The binder covered a largely hydrophobic patch on RatA, a ribosome association toxin from Gammaproteobacteria, where a helix lies beside a short stretch of strand and loop, with lysines and glutamines around the rim.

Target sequence: MSSINRSALVPYAAEQMYDLVNDIEAYPEFLPWCTAATVLARDPHAIRATLCLAKGALQQSFTTRNTLQAGRRIDMRLEAGPFQYLNGTWLFHPIGTQGCEVSLHLHFELAKGILGLAFGQVFKQLANSLVDAFCRRAEERYGTRRQC

Starting minibinder, 93 residues: MSEEEKRERTEELLEEAREILERIENTEDEDGRRFLRREFMDVLKELAKIPGIDYEMETFEEFYEFFVNDEDTSFEDIAELLRDLIEEFEDLQ

Predicted structure:
Amino acid sequence: MSSINRSALVPYAAEQMYDLVNDIEAYPEFLPWCTAATVLARDPHAIRATLCLAKGALQQSFTTRNTLQAGRRIDMRLEAGPFQYLNGTWLFHPIGTQGCEVSLHLHFELAKGILGLAFGQVFKQLANSLVDAFCRRAEERYGTRRQC
Amino acid sequence: MSEEEKRERTEELLEEAREILERIENTEDEDGRRFLRREFMDVLKELAKIPGIDYEMETFEEFYEFFVNDEDTSFEDIAELLRDLIEEFEDLQ
Repeated sequence: MSSINRSALVPYAAEQMYDLVNDIEAYPEFLPWCTAATVLARDPHAIRATLCLAKGALQQSFTTRNTLQAGRRIDMRLEAGPFQYLNGTWLFHPIGTQGCEVSLHLHFELAKGILGLAFGQVFKQLANSLVDAFCRRAEERYGTRRQC
Repeated sequence: MSEEEKRERTEELLEEAREILERIENTEDEDGRRFLRREFMDVLKELAKIPGIDYEMETFEEFYEFFVNDEDTSFEDIAELLRDLIEEFEDLQ
């Protein structure tokens, strides 16, 4: 079992950061190794989406069902992909009127096999970089304010 | 090759892989590490032929070259991956 826990204080409102994370179709524009992102279904409380990750000759996709609490929380559960399981949570805690704490908590176990190990390394590297990547994206989209 | 011959050959190659990994972990010279990692991968390619999954090793090797040359990849990351590979082949029998 592997766990990733990351957080950051950012000078952007919780709703702004939530909107960036929930804009899944934009992920290939700025997330390392993410080559495609497709939303399969969307309603106010849930999104099903498939991400494709690639590094070298390795290319693998996984699908999650995300449960949404607007502006505050996104829960992710695996529907399909090279994992035994994947559960994750994004949290967006307001700090004052113009800031928030963005947190990511992932718990997962990779599928067996040689290519499962390779995918696992790509996924771990991406996941460890996610909070920083979204902080940089926020600066691009909302402008520079305070250190991210 | 009989099932018993496959099992014996697999264990021989696994022992060789474990020995090479130990040498990698005890070597600080980067040229030495690079040489030993190539030997390790050659052993794994031979291992993969026995259950007939050597085609997966071709894809893995291309990924691996990207992985070991990535500036964000530490020696500890590489050693962990190599240990996990040995475990995968052990689980195949």

The target's helix presented Ile114, Leu115, Leu117, Ala118, Gln121 and Val122, and the neighbouring stretch added Lys55, Gly56, Ala57 and Leu58. The binder's third helix spanned both parts, while its fourth lay against target Gly113, Ile114 and Leu117. All structures and effects on binding described here were computed rather than measured. Each step made substitutions in the running best binder, initially the starting design.

In the first step, Phe60Gln/Glu88Asp made predicted binding far weaker. Binder Phe60, on the third helix, had rested against target Ile114 and Ala118, and Glu88, on the fourth, had hydrogen-bonded to the backbone of target Gly113. The variant could not be placed reliably. Glutamine probably suited the nonpolar patch poorly, and aspartate may have been too short for the hydrogen bond.

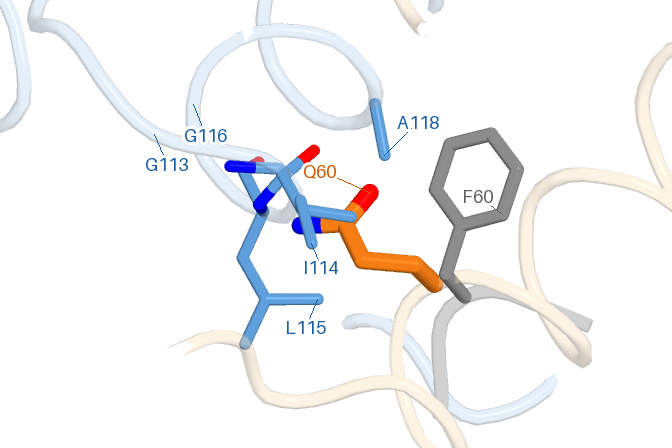
Phe60Gln overlaid on the earlier pose near target Ile114, Leu115 and Ala118, with the old side chain gray, the new one orange and target residues blue. Throughout, dashed lines are the polar contacts of just the one model drawn; a bond that most other predictions lack is treated as absent in the text.

Phe60Lys/Asp84Gln brought a large predicted loss. Binder Asp84 had lain against target Leu117, but the variant had no dependable binding mode to compare. A likely cost was putting charged lysine where the ring had covered target Ile114 and Ala118.

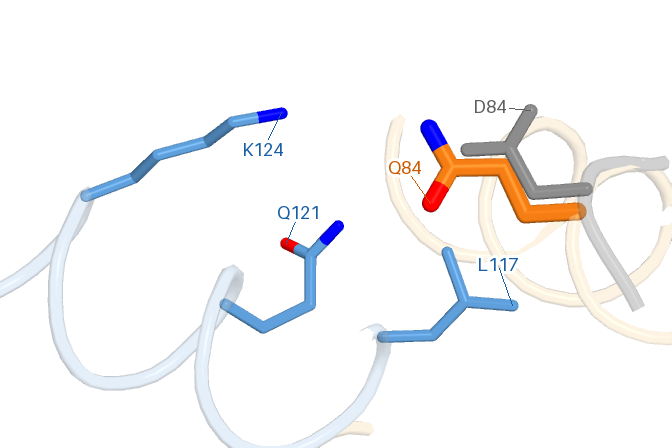
Asp84Gln overlaid on the earlier pose, with target Leu117, Gln121 and Lys124.

With Phe60Ser/Glu88Leu, predicted affinity fell sharply, and the binder's position became uncertain. Serine offers little of phenylalanine's nonpolar surface, and a leucine side chain cannot hydrogen-bond to target Gly113, so either substitution could have been responsible.

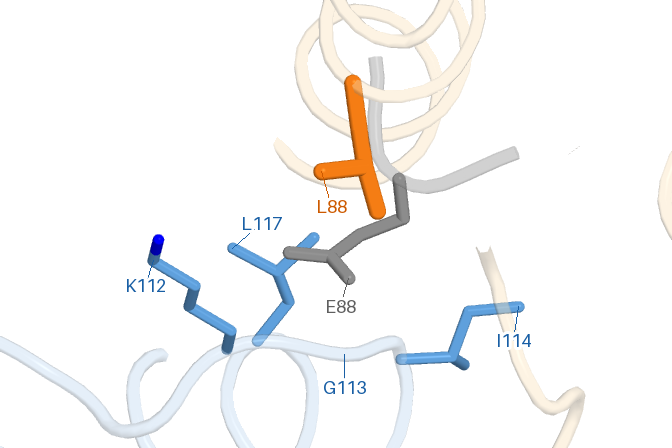
Glu88Leu beside target Lys112, Gly113, Ile114 and Leu117.

Phe89Thr/Asp91Pro, near the end of the fourth helix, was predicted to impair binding severely. Binder Phe89 had contacted target Ile114, whereas Asp91 had only grazed target Lys112. No trustworthy complex emerged. Threonine may have left the isoleucine less covered, and proline, which lacks a backbone amide hydrogen, may have frayed the helix.

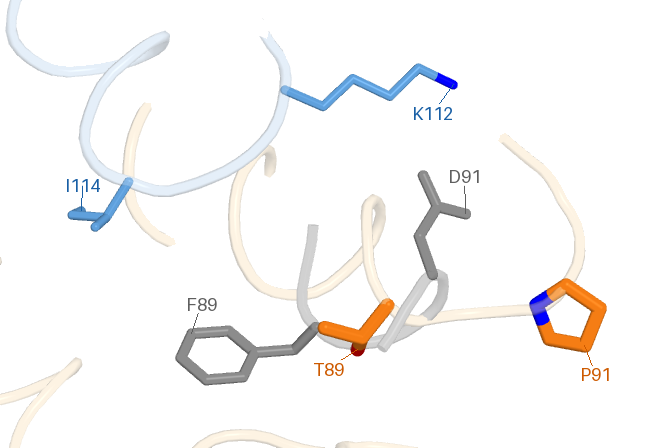
Phe89Thr/Asp91Pro with target Lys112 and Ile114.

Predicted binding was much weaker after Thr59Tyr/Leu81Val/Asp84Leu. Binder Thr59 had sat between target Ala57 and Leu115, Leu81 had brushed target Leu117 and Gln121, and Asp84 had met the same leucine. The new contacts could not be established. Tyrosine may have been too bulky for its site, and valine favors helices less than leucine does.

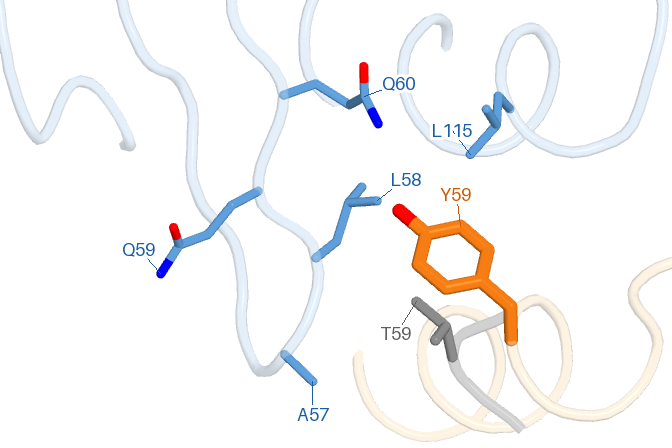
Thr59Tyr among target Ala57, Leu58, Gln59, Gln60 and Leu115.

Glu62Gln/Phe63Glu/Phe67Trp, all in the third helix, caused a steep fall in predicted affinity. Binder Phe63 had occupied the middle of the site, against target Leu58, Ala118 and Val122, while Glu62 had touched target Ala57 and Phe67 target Gln121. The variant found no convincing placement. A carboxylate among nonpolar side chains seemed the likeliest cause, since burying a charge strips away its water.

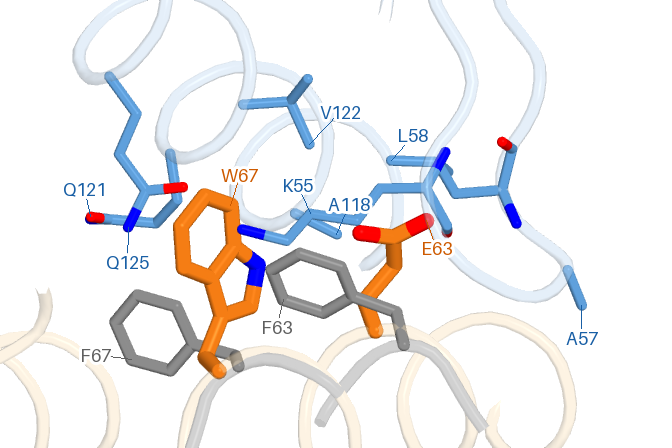
Phe63Glu/Phe67Trp overlaid on the earlier pose, near target Lys55, Leu58, Ala118, Gln121 and Val122.

A large predicted loss followed Thr59Tyr/Glu88Asp, again without a reliable complex. Crowding near target Ala57 and Leu115 and a shortened reach toward target Gly113 were both plausible. Each substitution had appeared before with other partners, but neither was tested alone.

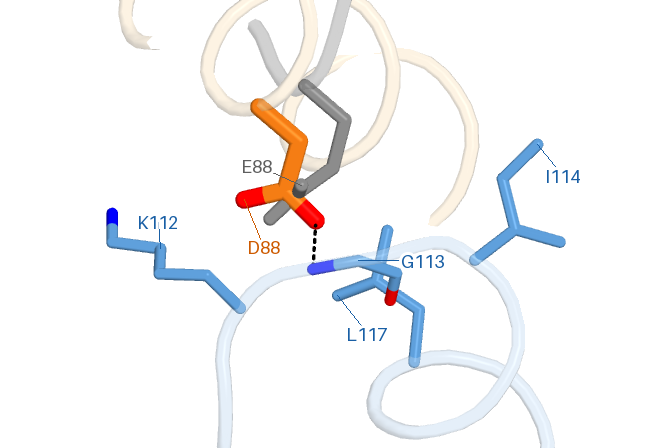
Glu88Asp beside target Lys112, Gly113, Ile114 and Leu117.

Glu56Gln/Glu62Asp/Phe67Trp made predicted binding stronger, and this variant became the running best. Binder Gln56 kept the contact with target Leu115. Asp62 stayed against target Ala57, added Gly56 and formed a hydrogen bond to the Ala57 backbone. Binder Trp67 retained target Gln121 and also reached Lys55, and elsewhere binder Leu81 settled against that glutamine.

The shorter aspartate may have held its carboxylate at a better distance from the target loop, while the broad indole ring offered surface for the lysine's aliphatic stem. No single substitution could be credited. The result did suggest that Trp67 had not been the main problem when it accompanied Phe63Glu.

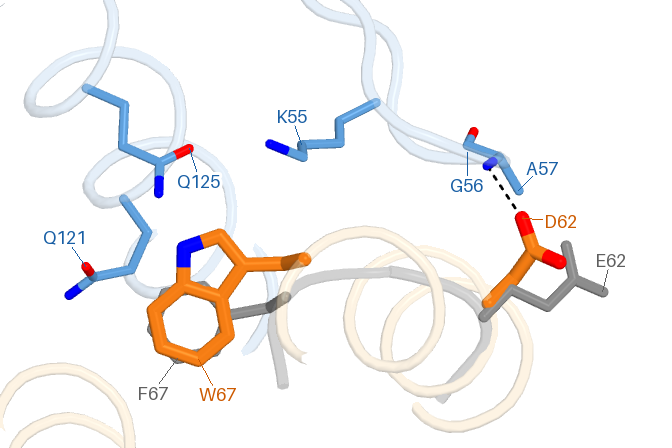
Phe67Trp and Glu62Asp with target Lys55, Gly56, Ala57, Gln121 and Gln125.

Asp84Phe/Leu85Ile, on the fourth helix, lowered predicted affinity greatly. Binder Phe84 touched target Leu117, as the aspartate had. Leu85 had bridged target Ile114 and Leu117, but Ile85 reached only the former, and binder Met57 and Phe89 both lost contact with Ile114. Isoleucine branches closer to the backbone and may have disturbed this cluster, although the added ring could also have contributed.

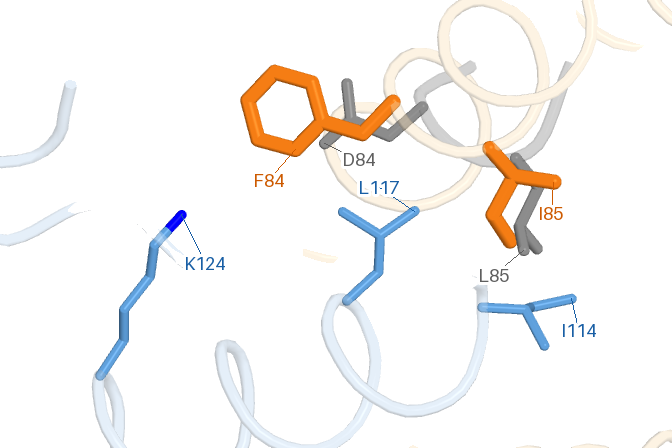
Leu85Ile and Asp84Phe with target Ile114, Leu117 and Lys124.

Met57Tyr/Phe66Asn/Leu81His was predicted to impair binding heavily. Binder Met57 had touched target Ile114, whereas Tyr57 made no consistent contact. Phe66 touched only target Gly56 in the running best, and Asn66 reached Lys55 as well. Binder His81 kept leucine's partners, target Leu117 and Gln121. The loss may have come from uncovering the isoleucine or from setting a polar ring against Leu117.

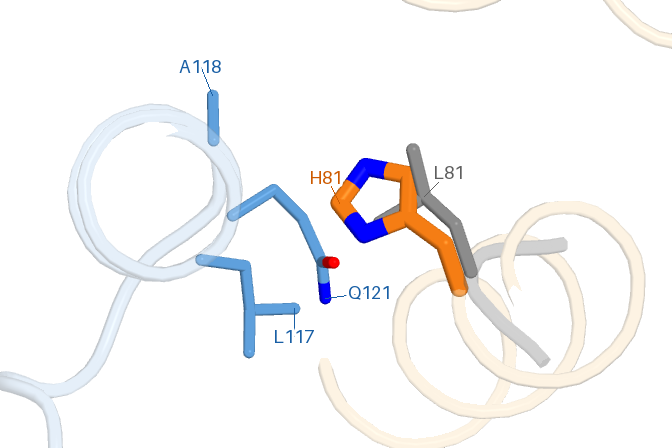
Leu81His next to target Leu117, Ala118 and Gln121.

Phe60Met/Asp62Tyr/Asp84Leu gave far weaker predicted binding and left the docking unresolved. Tyrosine probably forfeited the hydrogen bond from binder Asp62 to target Ala57. Methionine is nonpolar, but its flexible chain may have been a poor replacement for a flat ring over target Ile114 and Ala118.

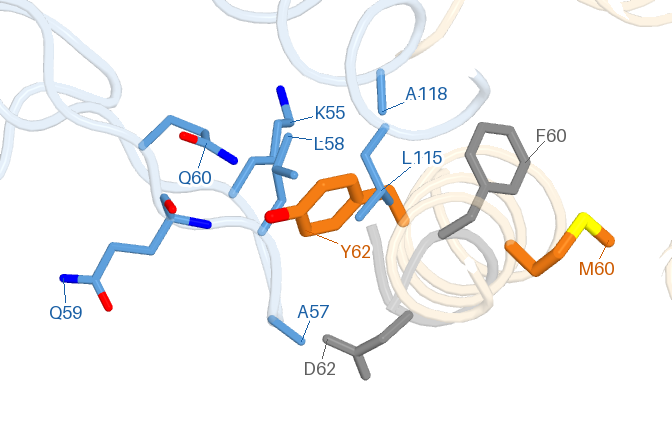
Asp62Tyr and Phe60Met overlaid on the earlier pose, near target Lys55, Ala57, Leu58, Leu115 and Ala118.

Predicted affinity dropped steeply with Phe60Tyr/Asp84His, and no credible arrangement of the complex was found. Tyrosine adds only a hydroxyl, but that group may have lacked room or a polar partner near target Ile114 and Ala118. Histidine beside target Leu117 was also suspect, because every variant that replaced binder Asp84 fared badly.

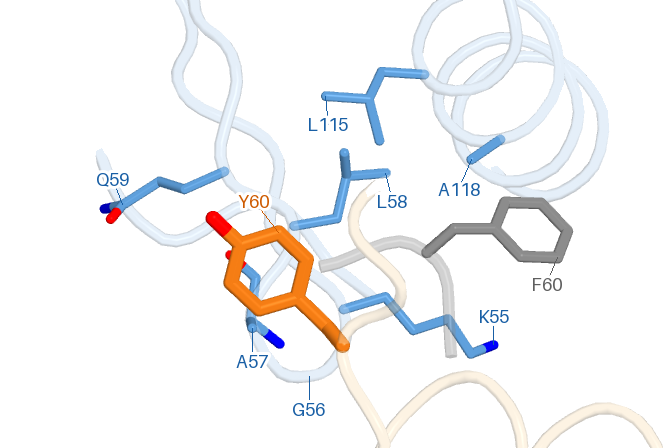
Phe60Tyr overlaid on the earlier pose, with target residues including Ala57, Leu58, Leu115 and Ala118.

Glu58Pro/Trp67His produced a large predicted loss. Binder Glu58 had made no lasting contact with the target, but proline there could have distorted the third helix, which carried much of the interface. Histidine also offered less surface than tryptophan to target Lys55 and Gln121. The variant's placement was too uncertain to check either idea.

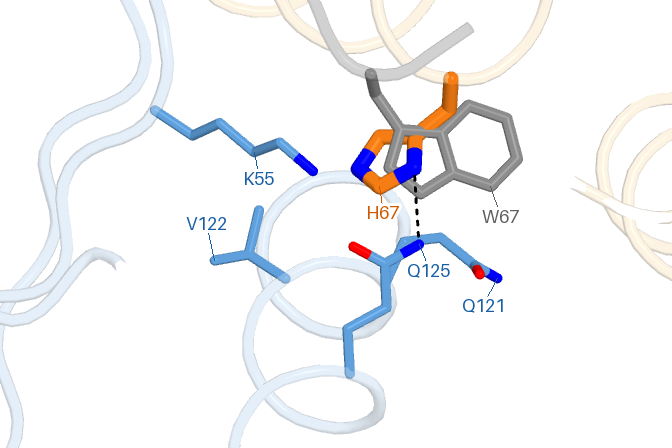
Trp67His with target Lys55, Gln121, Val122 and Gln125.

With Met41Leu/Phe66His, predicted affinity rose, and both substitutions were carried into the running best. Binder position 41, on the second helix, had no regular target contact before or after. His66 kept phenylalanine's contact with target Gly56 and added Lys55. A smaller, more polar ring may have suited this edge of the site, or leucine may have helped the binder's own packing. Asn66 had reached the same residues in a much poorer variant, so those contacts alone did not ensure a gain.

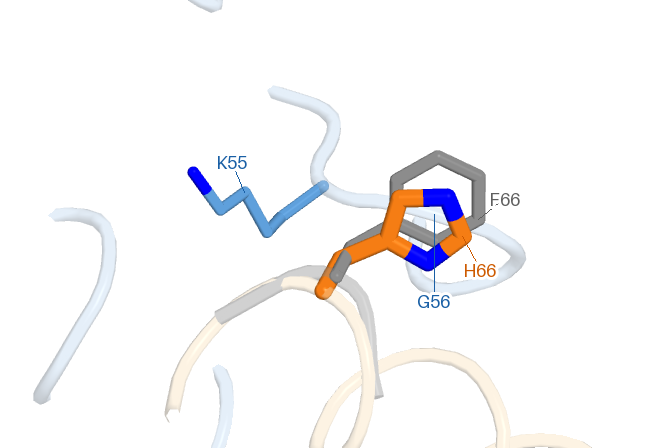
Phe66His beside target Lys55 and Gly56.

Arg34Tyr/Pro51Ala/Thr59Ile left predicted binding about the same and was not kept. Binder positions 34, on the second helix, and 51, in a loop, did not engage the target in either form. Ile59 met target Ala57, Leu58 and Leu115, just as threonine did in the running best, while target Ile114 exchanged binder Ile53 for Gln56 as a neighbour. Position 59 thus appeared to accept a compact, branched side chain with or without a hydroxyl.

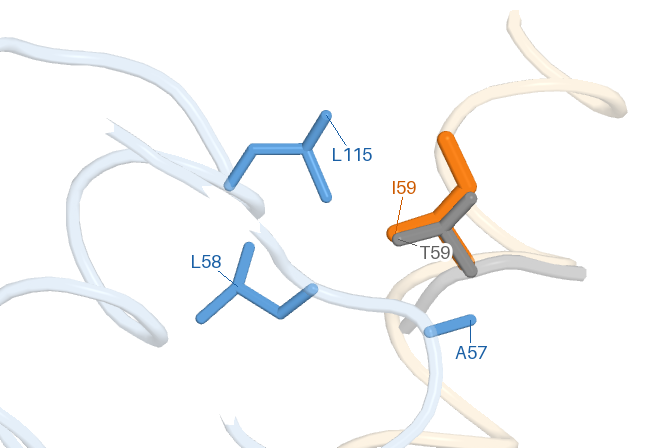
Thr59Ile among target Ala57, Leu58 and Leu115.

Glu15Gly/Arg37Tyr weakened predicted binding. Neither position, on the binder's first and second helices respectively, held a target contact before or after. Target Ile114 again traded binder Ile53 for Gln56, but that had also happened without a loss, so the contacts did not explain the result. Glycine may have destabilized the first helix.

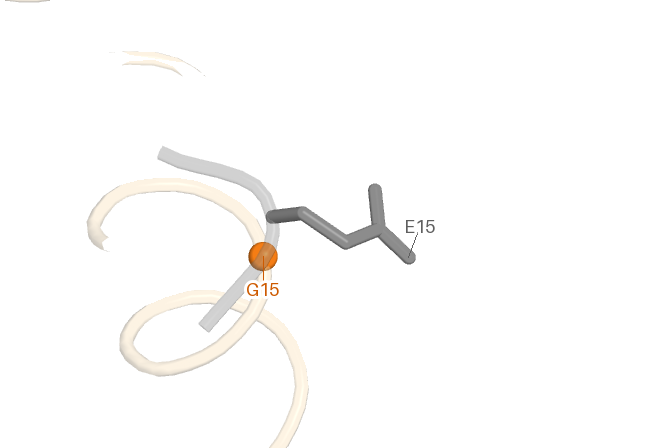
Glu15Gly, with no target residue near enough to be drawn.

The best design overall carried Met41Leu/Glu56Gln/Glu62Asp/Phe66His/Phe67Trp, and its predicted binding was far stronger than that of the starting design.

Final sequence: MSEEEKRERTEELLEEAREILERIENTEDEDGRRFLRREFLDVLKELAKIPGIDYQMETFEDFYEHWVNDEDTSFEDIAELLRDLIEEFEDLQ

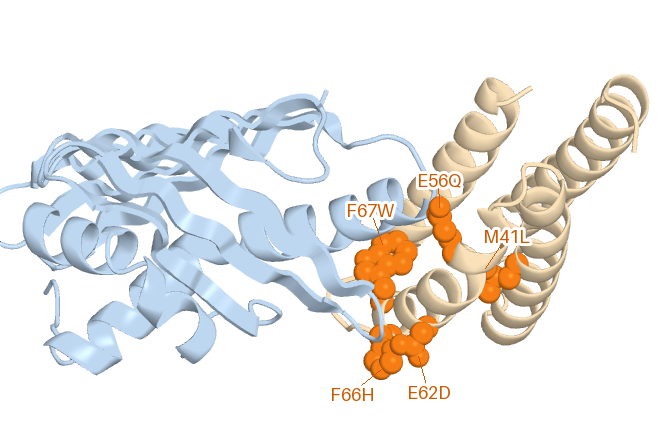
The whole final complex, with the target pale blue, the binder pale orange and side chains that differ from the start as orange spheres.

The predictions favored a closely fitted nonpolar centre: binder Phe60 over target Ile114 and Ala118, Phe63 against target Leu58, Ala118 and Val122, and binder Leu81, Leu85 and Phe89 along target Leu117 and Ile114. Threonine or isoleucine suited position 59. Toward target Lys55, Gly56 and Ala57, the preferred combination was a short hydrogen-bonding aspartate at binder position 62, histidine at 66 and a broad tryptophan at 67, together with Gln56 beside target Leu115.

At the rim, the favored design kept Asp84 and the long Glu88 that reached the backbone of target Gly113. Its model also showed salt bridges from binder Asp70 and Glu80 to target Lys55 and Lys124 respectively, and a hydrogen bond from binder Thr73 to target Gln125, although those positions were never varied.

Because substitutions always came in groups, the cautions about individual positions remained inferences. The predictions argued against replacing the binder's central phenylalanines, putting a bulky ring at 59, exchanging the acids at 84 and 88, loosening the packing around target Ile114, and introducing proline or glycine into the binder's helices.